# Designing a minibinder for a Kribbella beta-ketoacyl synthase domain protein

The target is a beta-ketoacyl synthase N-terminal domain-containing protein from Kribbella.

Target sequence: MKTLAEGRWDGGEPPGVPGFVGSAFNPMVVAAAERCLNQVETEALTGIVLVGDGDRVSAEHVEQAVAEGKRIGPLYFFQSVPNSIAGWIAAKWELRGPVVCVTEGGLEEAALLLDDGDAERVLIVEVDADHAFARMVSGDPV

Starting binder sequence: SLKELLKKIIKQATGDDSDDVEEIAKKAAKLYEAGLRNLANTLIQLYFYKKGISPFFFISKKQYKLKKKQLKRLLKKEGFDPEEFFN

The predicted pose of the binder on its target:
Amino acid sequence: MKTLAEGRWDGGEPPGVPGFVGSAFNPMVVAAAERCLNQVETEALTGIVLVGDGDRVSAEHVEQAVAEGKRIGPLYFFQSVPNSIAGWIAAKWELRGPVVCVTEGGLEEAALLLDDGDAERVLIVEVDADHAFARMVSGDPV
Amino acid sequence: SLKELLKKIIKQATGDDSDDVEEIAKKAAKLYEAGLRNLANTLIQLYFYKKGISPFFFISKKQYKLKKKQLKRLLKKEGFDPEEFFN
């Protein structure tokens, strides 16, 4: 496995992402991913592994709605987990590989996707409260 | 309950009031209550794809198959029988 490019977001207000509101989590994921993706040629068979706990601000809204029996719109539910922003990235950059979201073990997941041939490259995005780090990786050719 | 909240979310997004919605909401709630929010969300997104609805972007048939494959693998890793979540 070799690293082809890296991209970081190290705090500050990232550019907004249409359809994702109320927190910086999803915009940070996109900002780091874009910085990484801009350094490499487009490869359609690129998977995404997103590592983290998701948008905690949105998740708290969902949890509060469950506890109180209140209505919440589908947007808050979907943006609360990182699977949605990974899908947005895949659509924008035409990445057609598998999309996997985990809380840890991003390199291990990327290795599985490369080894079983479902991806030629994997974009790994690790995100926490204030930072996002993206890495494009590929398998060895043999 | 979490199942009832998920049913409302799915109905609002799809307009679907069928027994399929009840079944998907039940399965997703089970995963959510186990702390597996990403897996629960993925299961619902696969259902939206089958109904021709994507809340964000169109998902190709190949991407649907790959997402389903990975959900099954992750379910097994977490100790679930993946076939209990699919027909």

The structures and binding effects described here may be plausible, but all are computed and none is measured.

## The binder's arginines

Q: In trial 1, which direction does predicted binding move with the binder substitutions Arg73Tyr and Lys77Arg?

A: Sharply downward. Both original residues, on helix 4, form salt bridges with target Glu109, and the variant has no reliable bound structure. Arginine keeps the charge at 77, so losing it at 73 is the likelier cause, though the pair cannot show this.

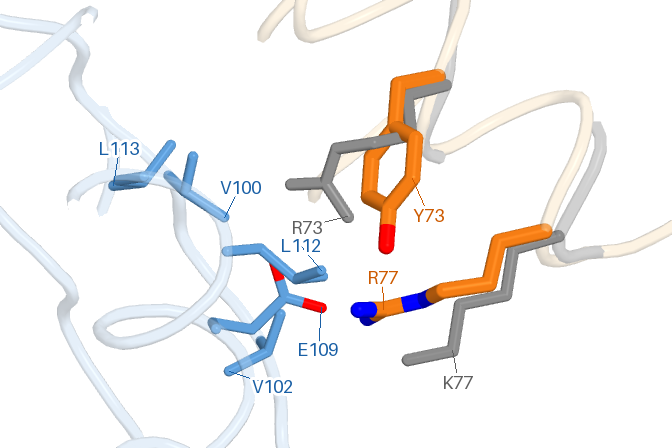
Arg73Tyr and Lys77Arg overlaid on the earlier pose near target Glu109, Leu112 and Leu113, with old side chains gray, new ones orange and target residues blue. Dashes in these pictures mark polar contacts in a single prediction; the discussion ignores those that don't recur across predictions.

Q: In trial 2, how would Arg37Gln change the modelled interaction with the target?

A: It would greatly weaken it. Binder Arg37, on helix 3, hydrogen-bonds to the backbone of target Asp53 and lies against Val81. With the shorter, neutral glutamine, no dependable pose emerges, suggesting that reach or charge matters here.

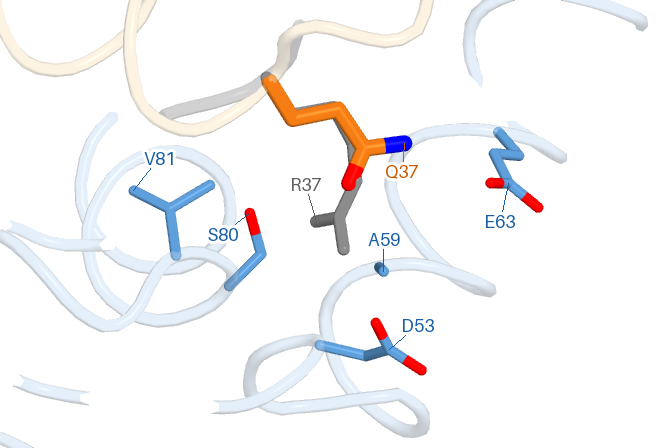
Arg37Gln overlaid on the earlier pose near target Asp53, Ser80 and Val81.

## Hydrophobic contacts

Q: In trial 3, should I expect Leu5Phe with Phe56Val to leave binding intact, or change it?

A: Expect a large change for the worse. Binder Leu5, on helix 1, touches target Ile72, while the binder's loop residue Phe56 meets target Phe20, Leu75, Phe78 and Ser84. Enlarging one and shrinking the other leaves the complex unresolved, and either could be responsible.

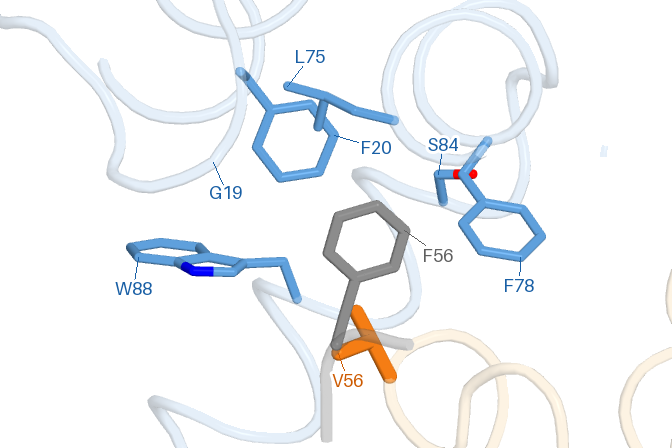
Phe56Val near target Phe20, Leu75, Phe78 and Ser84.

Q: In trial 4, which way does predicted binding move with Leu66Phe?

A: Far downward. Binder Leu66, on helix 4, rests against target Gly97, Pro98 and Asp118. The variant cannot be placed with confidence, perhaps because a rigid ring fits this loop surface poorly.

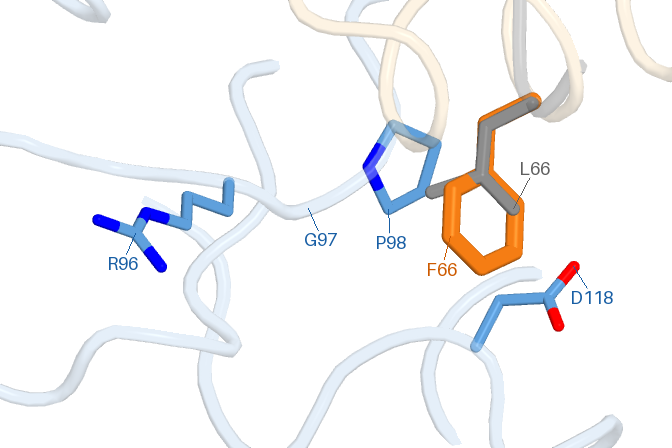
Leu66Phe overlaid on the earlier pose near target Gly97, Pro98 and Asp118.

Q: In trial 5, how would Leu6Asn with Arg73Met affect the predicted interaction?

A: It would weaken it severely, leaving no trustworthy pose. Asparagine puts a polar group where binder Leu6 meets target Phe77, and methionine cannot replace the salt bridge to target Glu109. Both are plausible costs.

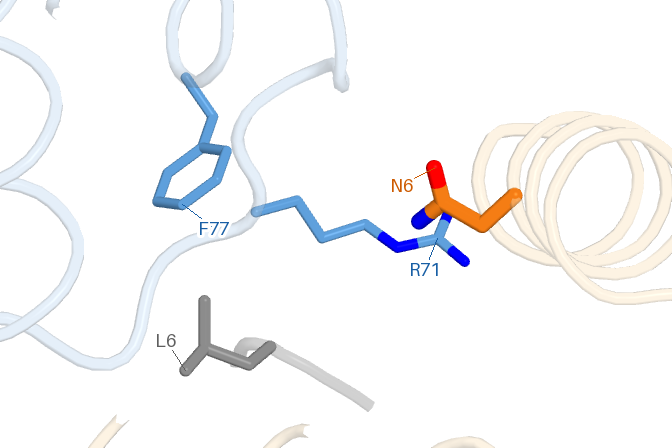
Leu6Asn overlaid on the earlier pose near target Arg71 and Phe77.

## Helix 3 near target Asn83

Q: In trial 6, should I expect Thr42Asp with Gln45Lys to preserve binding, or alter it?

A: Expect it to become much worse. Binder Thr42 hydrogen-bonds to target Asn83, and binder Gln45 to target Asn83 and Ser84. Introducing charges at both neutral positions gives no convincing complex, but does not reveal which is at fault.

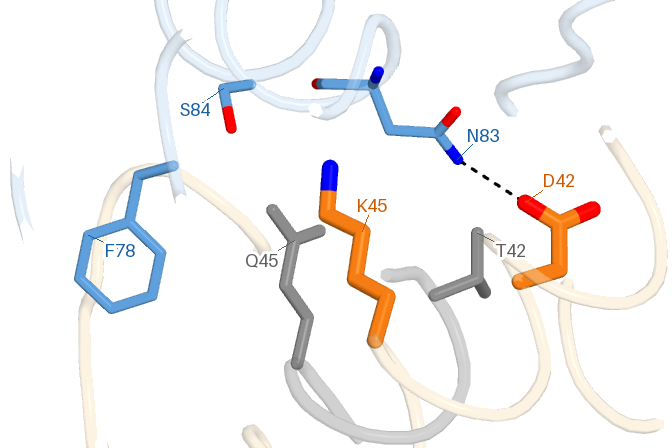
Gln45Lys and Thr42Asp near target Phe78, Asn83 and Ser84.

Q: In trial 7, which direction does computed binding move with Asn41Ala?

A: Upward. Binder Asn41 touches target Phe78 and Val81 and hydrogen-bonds to Asn83; alanine simply nestles against Val81 and Asn83. Target Asn83 loses hydrogen bonds to binder Gln45 and Lys67 but gains one to the backbone of binder Asn38. A small side chain may let helix 3 sit more comfortably. This becomes the best design so far.

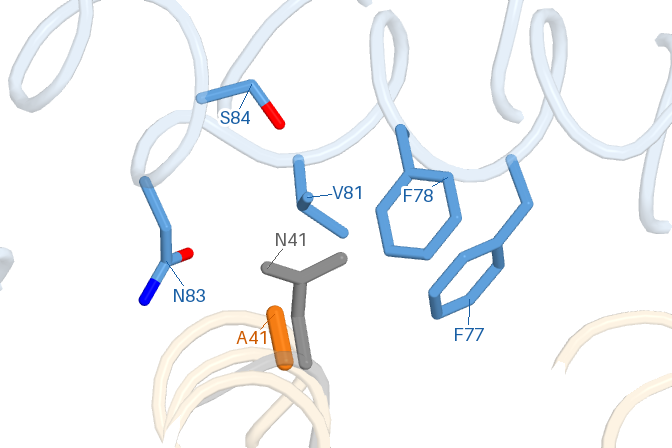
Asn41Ala near target Phe78, Val81 and Asn83.

## Around the central helix

Q: In trial 8, how would Tyr32Gln with Leu66Phe change the modelled interaction?

A: It would weaken it greatly compared with the best design so far. Binder Tyr32, on helix 2, hydrogen-bonds to target Glu63 and contacts Phe77, whereas glutamine only grazes Phe77. Binder Phe66 meets target Pro98 and Asp118 just as leucine does. Given trial 4, the loss cannot be assigned to position 32 alone.

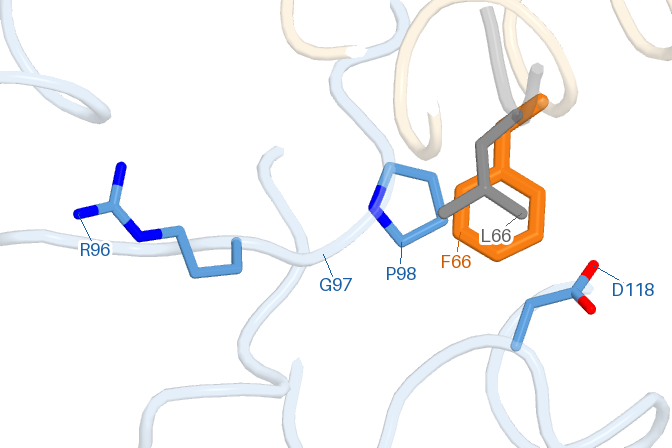
Leu66Phe near target Pro98 and Asp118.

Q: In trial 9, should I expect Gln12Glu with Ile59Gln to leave binding intact, or change it?

A: Expect a change for the better. The substituted residues' contacts do not explain it: binder Glu12, on helix 1, loses glutamine's contact with target Pro74, and Gln59, at a previously unengaged binder loop position, just brushes target Arg96. Elsewhere, binder Tyr32 switches its hydrogen bond from target Glu63 to Ser80. Both substitutions are carried forward.

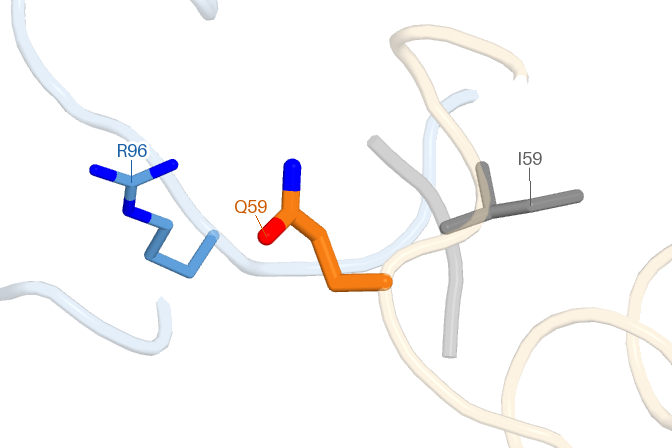
Ile59Gln near target Arg96, with the old binder overlaid on the new pose.

Q: In trial 10, which way does predicted binding move with Gln70Glu and Arg73Trp?

A: Steeply downward, with no credible pose. Binder Gln70 lightly touches target Pro98, Val99, Val100 and Leu113, a nonpolar patch ill suited to a charge. Tryptophan also removes the salt bridge to target Glu109, and together the substitutions make helix 4 more negative beside an acidic surface.

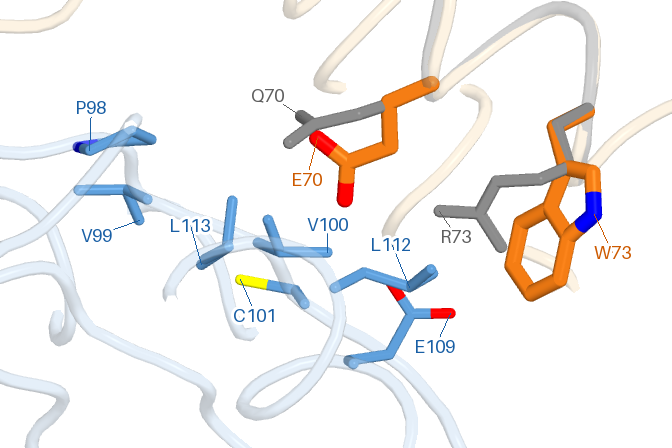
Gln70Glu and Arg73Trp overlaid on the earlier pose near target Pro98, Val100, Glu109 and Leu113.

Q: In trial 11, how would Lys8Ile with Ala41His change the predicted interaction?

A: It would weaken it. Isoleucine removes binder Lys8's positive charge from beside target Arg71, which ought to help. Binder His41 gains a hydrogen bond to the backbone of target Phe77, but the pose shifts and binder Tyr32 loses target Ser80 and Val81. Histidine may be too bulky, although its effect is not isolated.

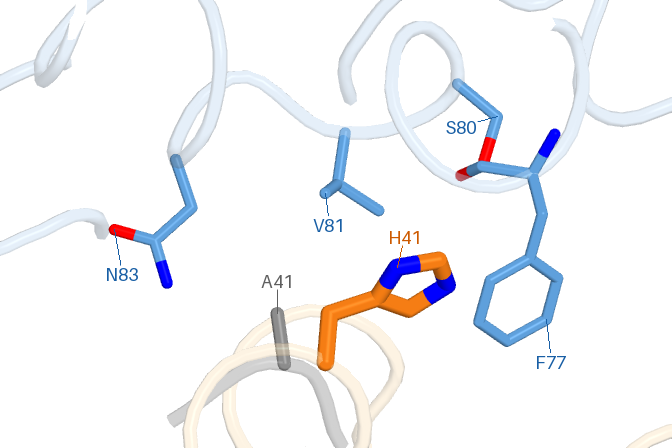
Ala41His near target Phe77, Ser80, Val81 and Asn83.

Q: In trial 12, should I expect Leu2Ala with Gln45Lys to preserve binding, or alter it?

A: Expect it to improve. Binder Leu2 only skims target Val62 and Val66, and alanine makes no lasting contact. Binder Gln45 by now scarcely reaches target Asn83, whereas lysine lies along target Phe78 and hydrogen-bonds to Ser84, plausibly using both its hydrocarbon chain and its amine. The pose shifts, bringing binder Leu5 onto target Val66, and binder Lys8 and Ile9 onto target Ile72.

Both substitutions join the best design so far, with neither earning sole credit. The trial 6 loss may therefore reflect Thr42Asp or the earlier background.

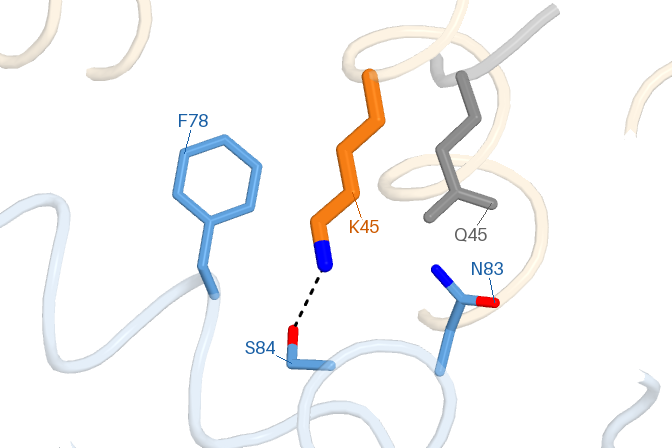
Gln45Lys near target Phe78, Asn83 and Ser84.

## Helix 1 and its partner helices

Q: In trial 13, which direction does computed binding move with Ala13Phe and Lys67Leu?

A: Far downward. Binder Ala13 touches target Pro74, and phenylalanine also reaches Phe78, but binder Ile9 loses target Ile72 and Phe78. On helix 4, leucine gives up Lys67's hydrogen bonds to target Asn83 and the Val99 backbone. Crowding, lost hydrogen bonds or both may be responsible.

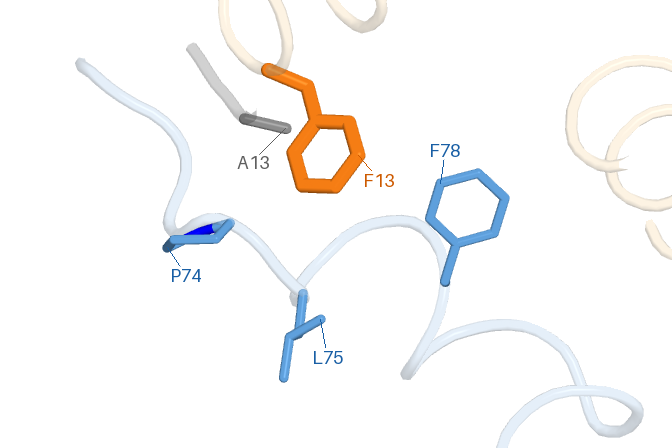
Ala13Phe near target Pro74, Leu75 and Phe78.

Q: In trial 14, how would Leu5Phe with Phe56Leu affect the modelled interaction?

A: It would weaken it substantially. Binder Phe5 keeps leucine's contacts with target Val66 and Ile72 and adds Val62 and Phe77, while position 56 stays clear of the target with either residue. Binder Asn38 loses target Val81, but the contacts do little to explain so large a drop.

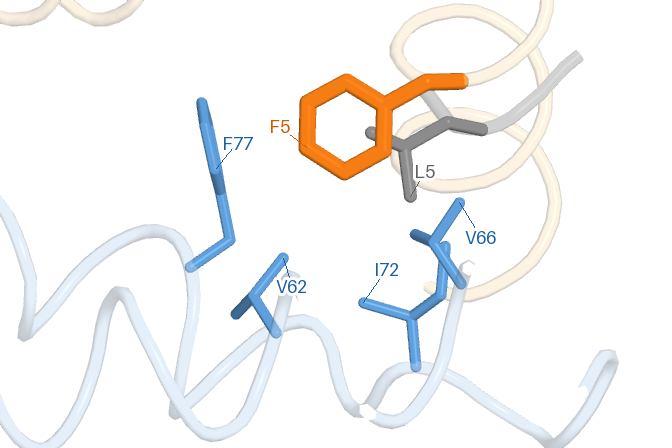
Leu5Phe near target Val62, Val66, Ile72 and Phe77.

Q: In trial 15, should I expect Leu5Met with Leu74Ile to leave binding intact, or change it?

A: Expect a large change for the worse. Binder Met5 keeps target Val66 but loses Ile72. On helix 4, binder Leu74 sits against target Val100, whereas isoleucine merely brushes Val99. Both substitutions stay hydrophobic, so shape probably matters at one or both positions.

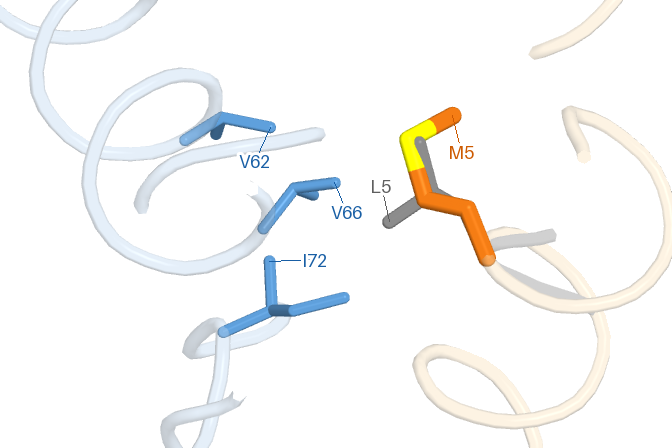
Leu5Met near target Val62, Val66 and Ile72.

Q: In trial 16, which way does predicted binding move with Glu12Tyr and Ala13Ser?

A: Sharply downward. In the current pose, binder Glu12 lies against target Arg71 and Pro74 and hydrogen-bonds to the Gly73 backbone, while binder Ala13 touches Pro74. The variant has no reliable placement. Tyrosine removes a charge suited to arginine, and serine is more polar and less helix-friendly than alanine; either may hurt.

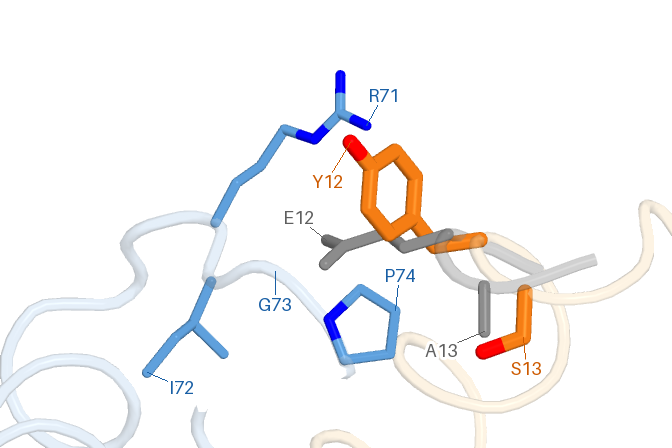
Glu12Tyr and Ala13Ser near target Arg71, Gly73 and Pro74.

Q: In trial 17, how would Leu5Phe alone change the predicted interaction?

A: It would greatly weaken it. The ring meets target Val62, Glu63, Val66 and Phe77 but loses Ile72, and binder Asn38 loses target Val81 and Asn83. Extra bulk at position 5 may disturb the fit as far away as helix 3. This substitution could by itself account for trial 14.

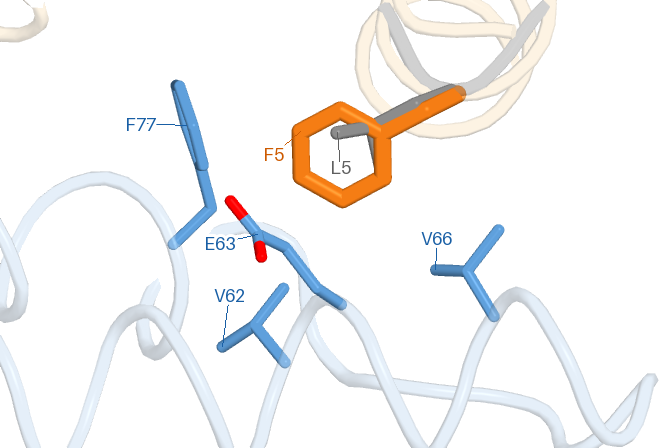
Leu5Phe near target Val62, Glu63, Val66 and Phe77, with the old binder overlaid on the new pose.

Q: In trial 18, should I expect Ala13Glu with Leu66Met to preserve binding, or alter it?

A: Expect it to become much worse, with no dependable complex. Glutamate brings a charge to where binder Ala13 meets nonpolar target Pro74, and methionine replaces the branched leucine beside target Asp118 with a more flexible chain. Their effects cannot be separated.

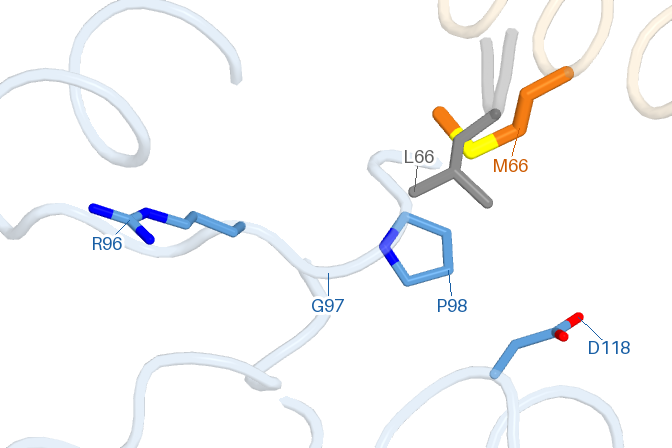
Leu66Met near target Pro98 and Asp118.

## The lysine and arginine contacts

Q: In trial 19, which direction does computed binding move with Lys45Asn and Arg73Val?

A: Far downward. Binder Asn45 only grazes target Phe78 and lacks lysine's hydrogen bond to Ser84. Binder Val73 loses the salt bridge to target Glu109, and binder Lys69 loses its bridge to target Asp118. Both replacements seem too short, and neither is charged.

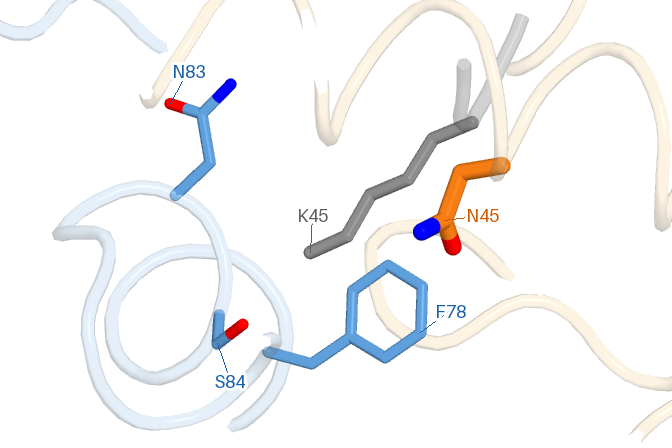
Lys45Asn near target Phe78, Asn83 and Ser84.

## What the target wants from a binder

The overall best design comes from trial 12 and carries Leu2Ala, Gln12Glu, Asn41Ala, Gln45Lys and Ile59Gln. It is predicted to bind far better than the starting design, with a confidently modelled interface.

Final binder sequence: SAKELLKKIIKEATGDDSDDVEEIAKKAAKLYEAGLRNLAATLIKLYFYKKGISPFFFQSKKQYKLKKKQLKRLLKKEGFDPEEFFN

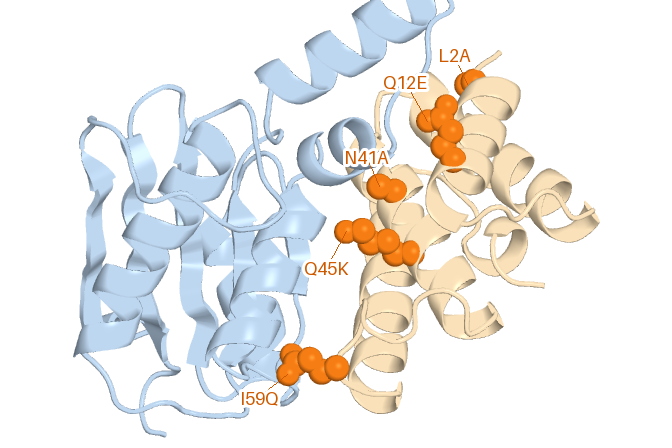
The final complex, with the target pale blue, the binder pale orange and side chains that differ from the start as orange spheres.

On helix 1, the predictions favor nonpolar side chains of modest size. Binder Leu5, Leu6, Ile9 and Ala13 cover target Val66, Ile72, Pro74, Phe77 and Phe78, with binder Glu12 beside target Arg71.

On helix 3, they favor a small alanine at binder position 41 against target Phe77 and Val81, flanked by longer polar residues. Binder Arg37 reaches target Asp53 and Ser80, binder Asn38 meets the target's Asn83 backbone, and binder Lys45 spans target Phe78 and Ser84. Binder Ile44 and Phe48 also cover target Phe78.

On helix 4, they favor positive charges, with binder Lys69 facing target Asp116 and Asp118, binder Arg73 facing target Glu109, and binder Lys67 hydrogen-bonding to target Asn83 and Val99. Leucine suits binder positions 66 and 74. Every variant lacking Arg73 fares much worse, though each also carries another substitution.

The predictions argue most directly against phenylalanine at binder positions 5 and 66 and glutamine at 37, each tested alone. Paired substitutions also caution against bulk at 13 or 41 and against removing helix 4's positive charges. Touching more of the target does not by itself improve predicted binding.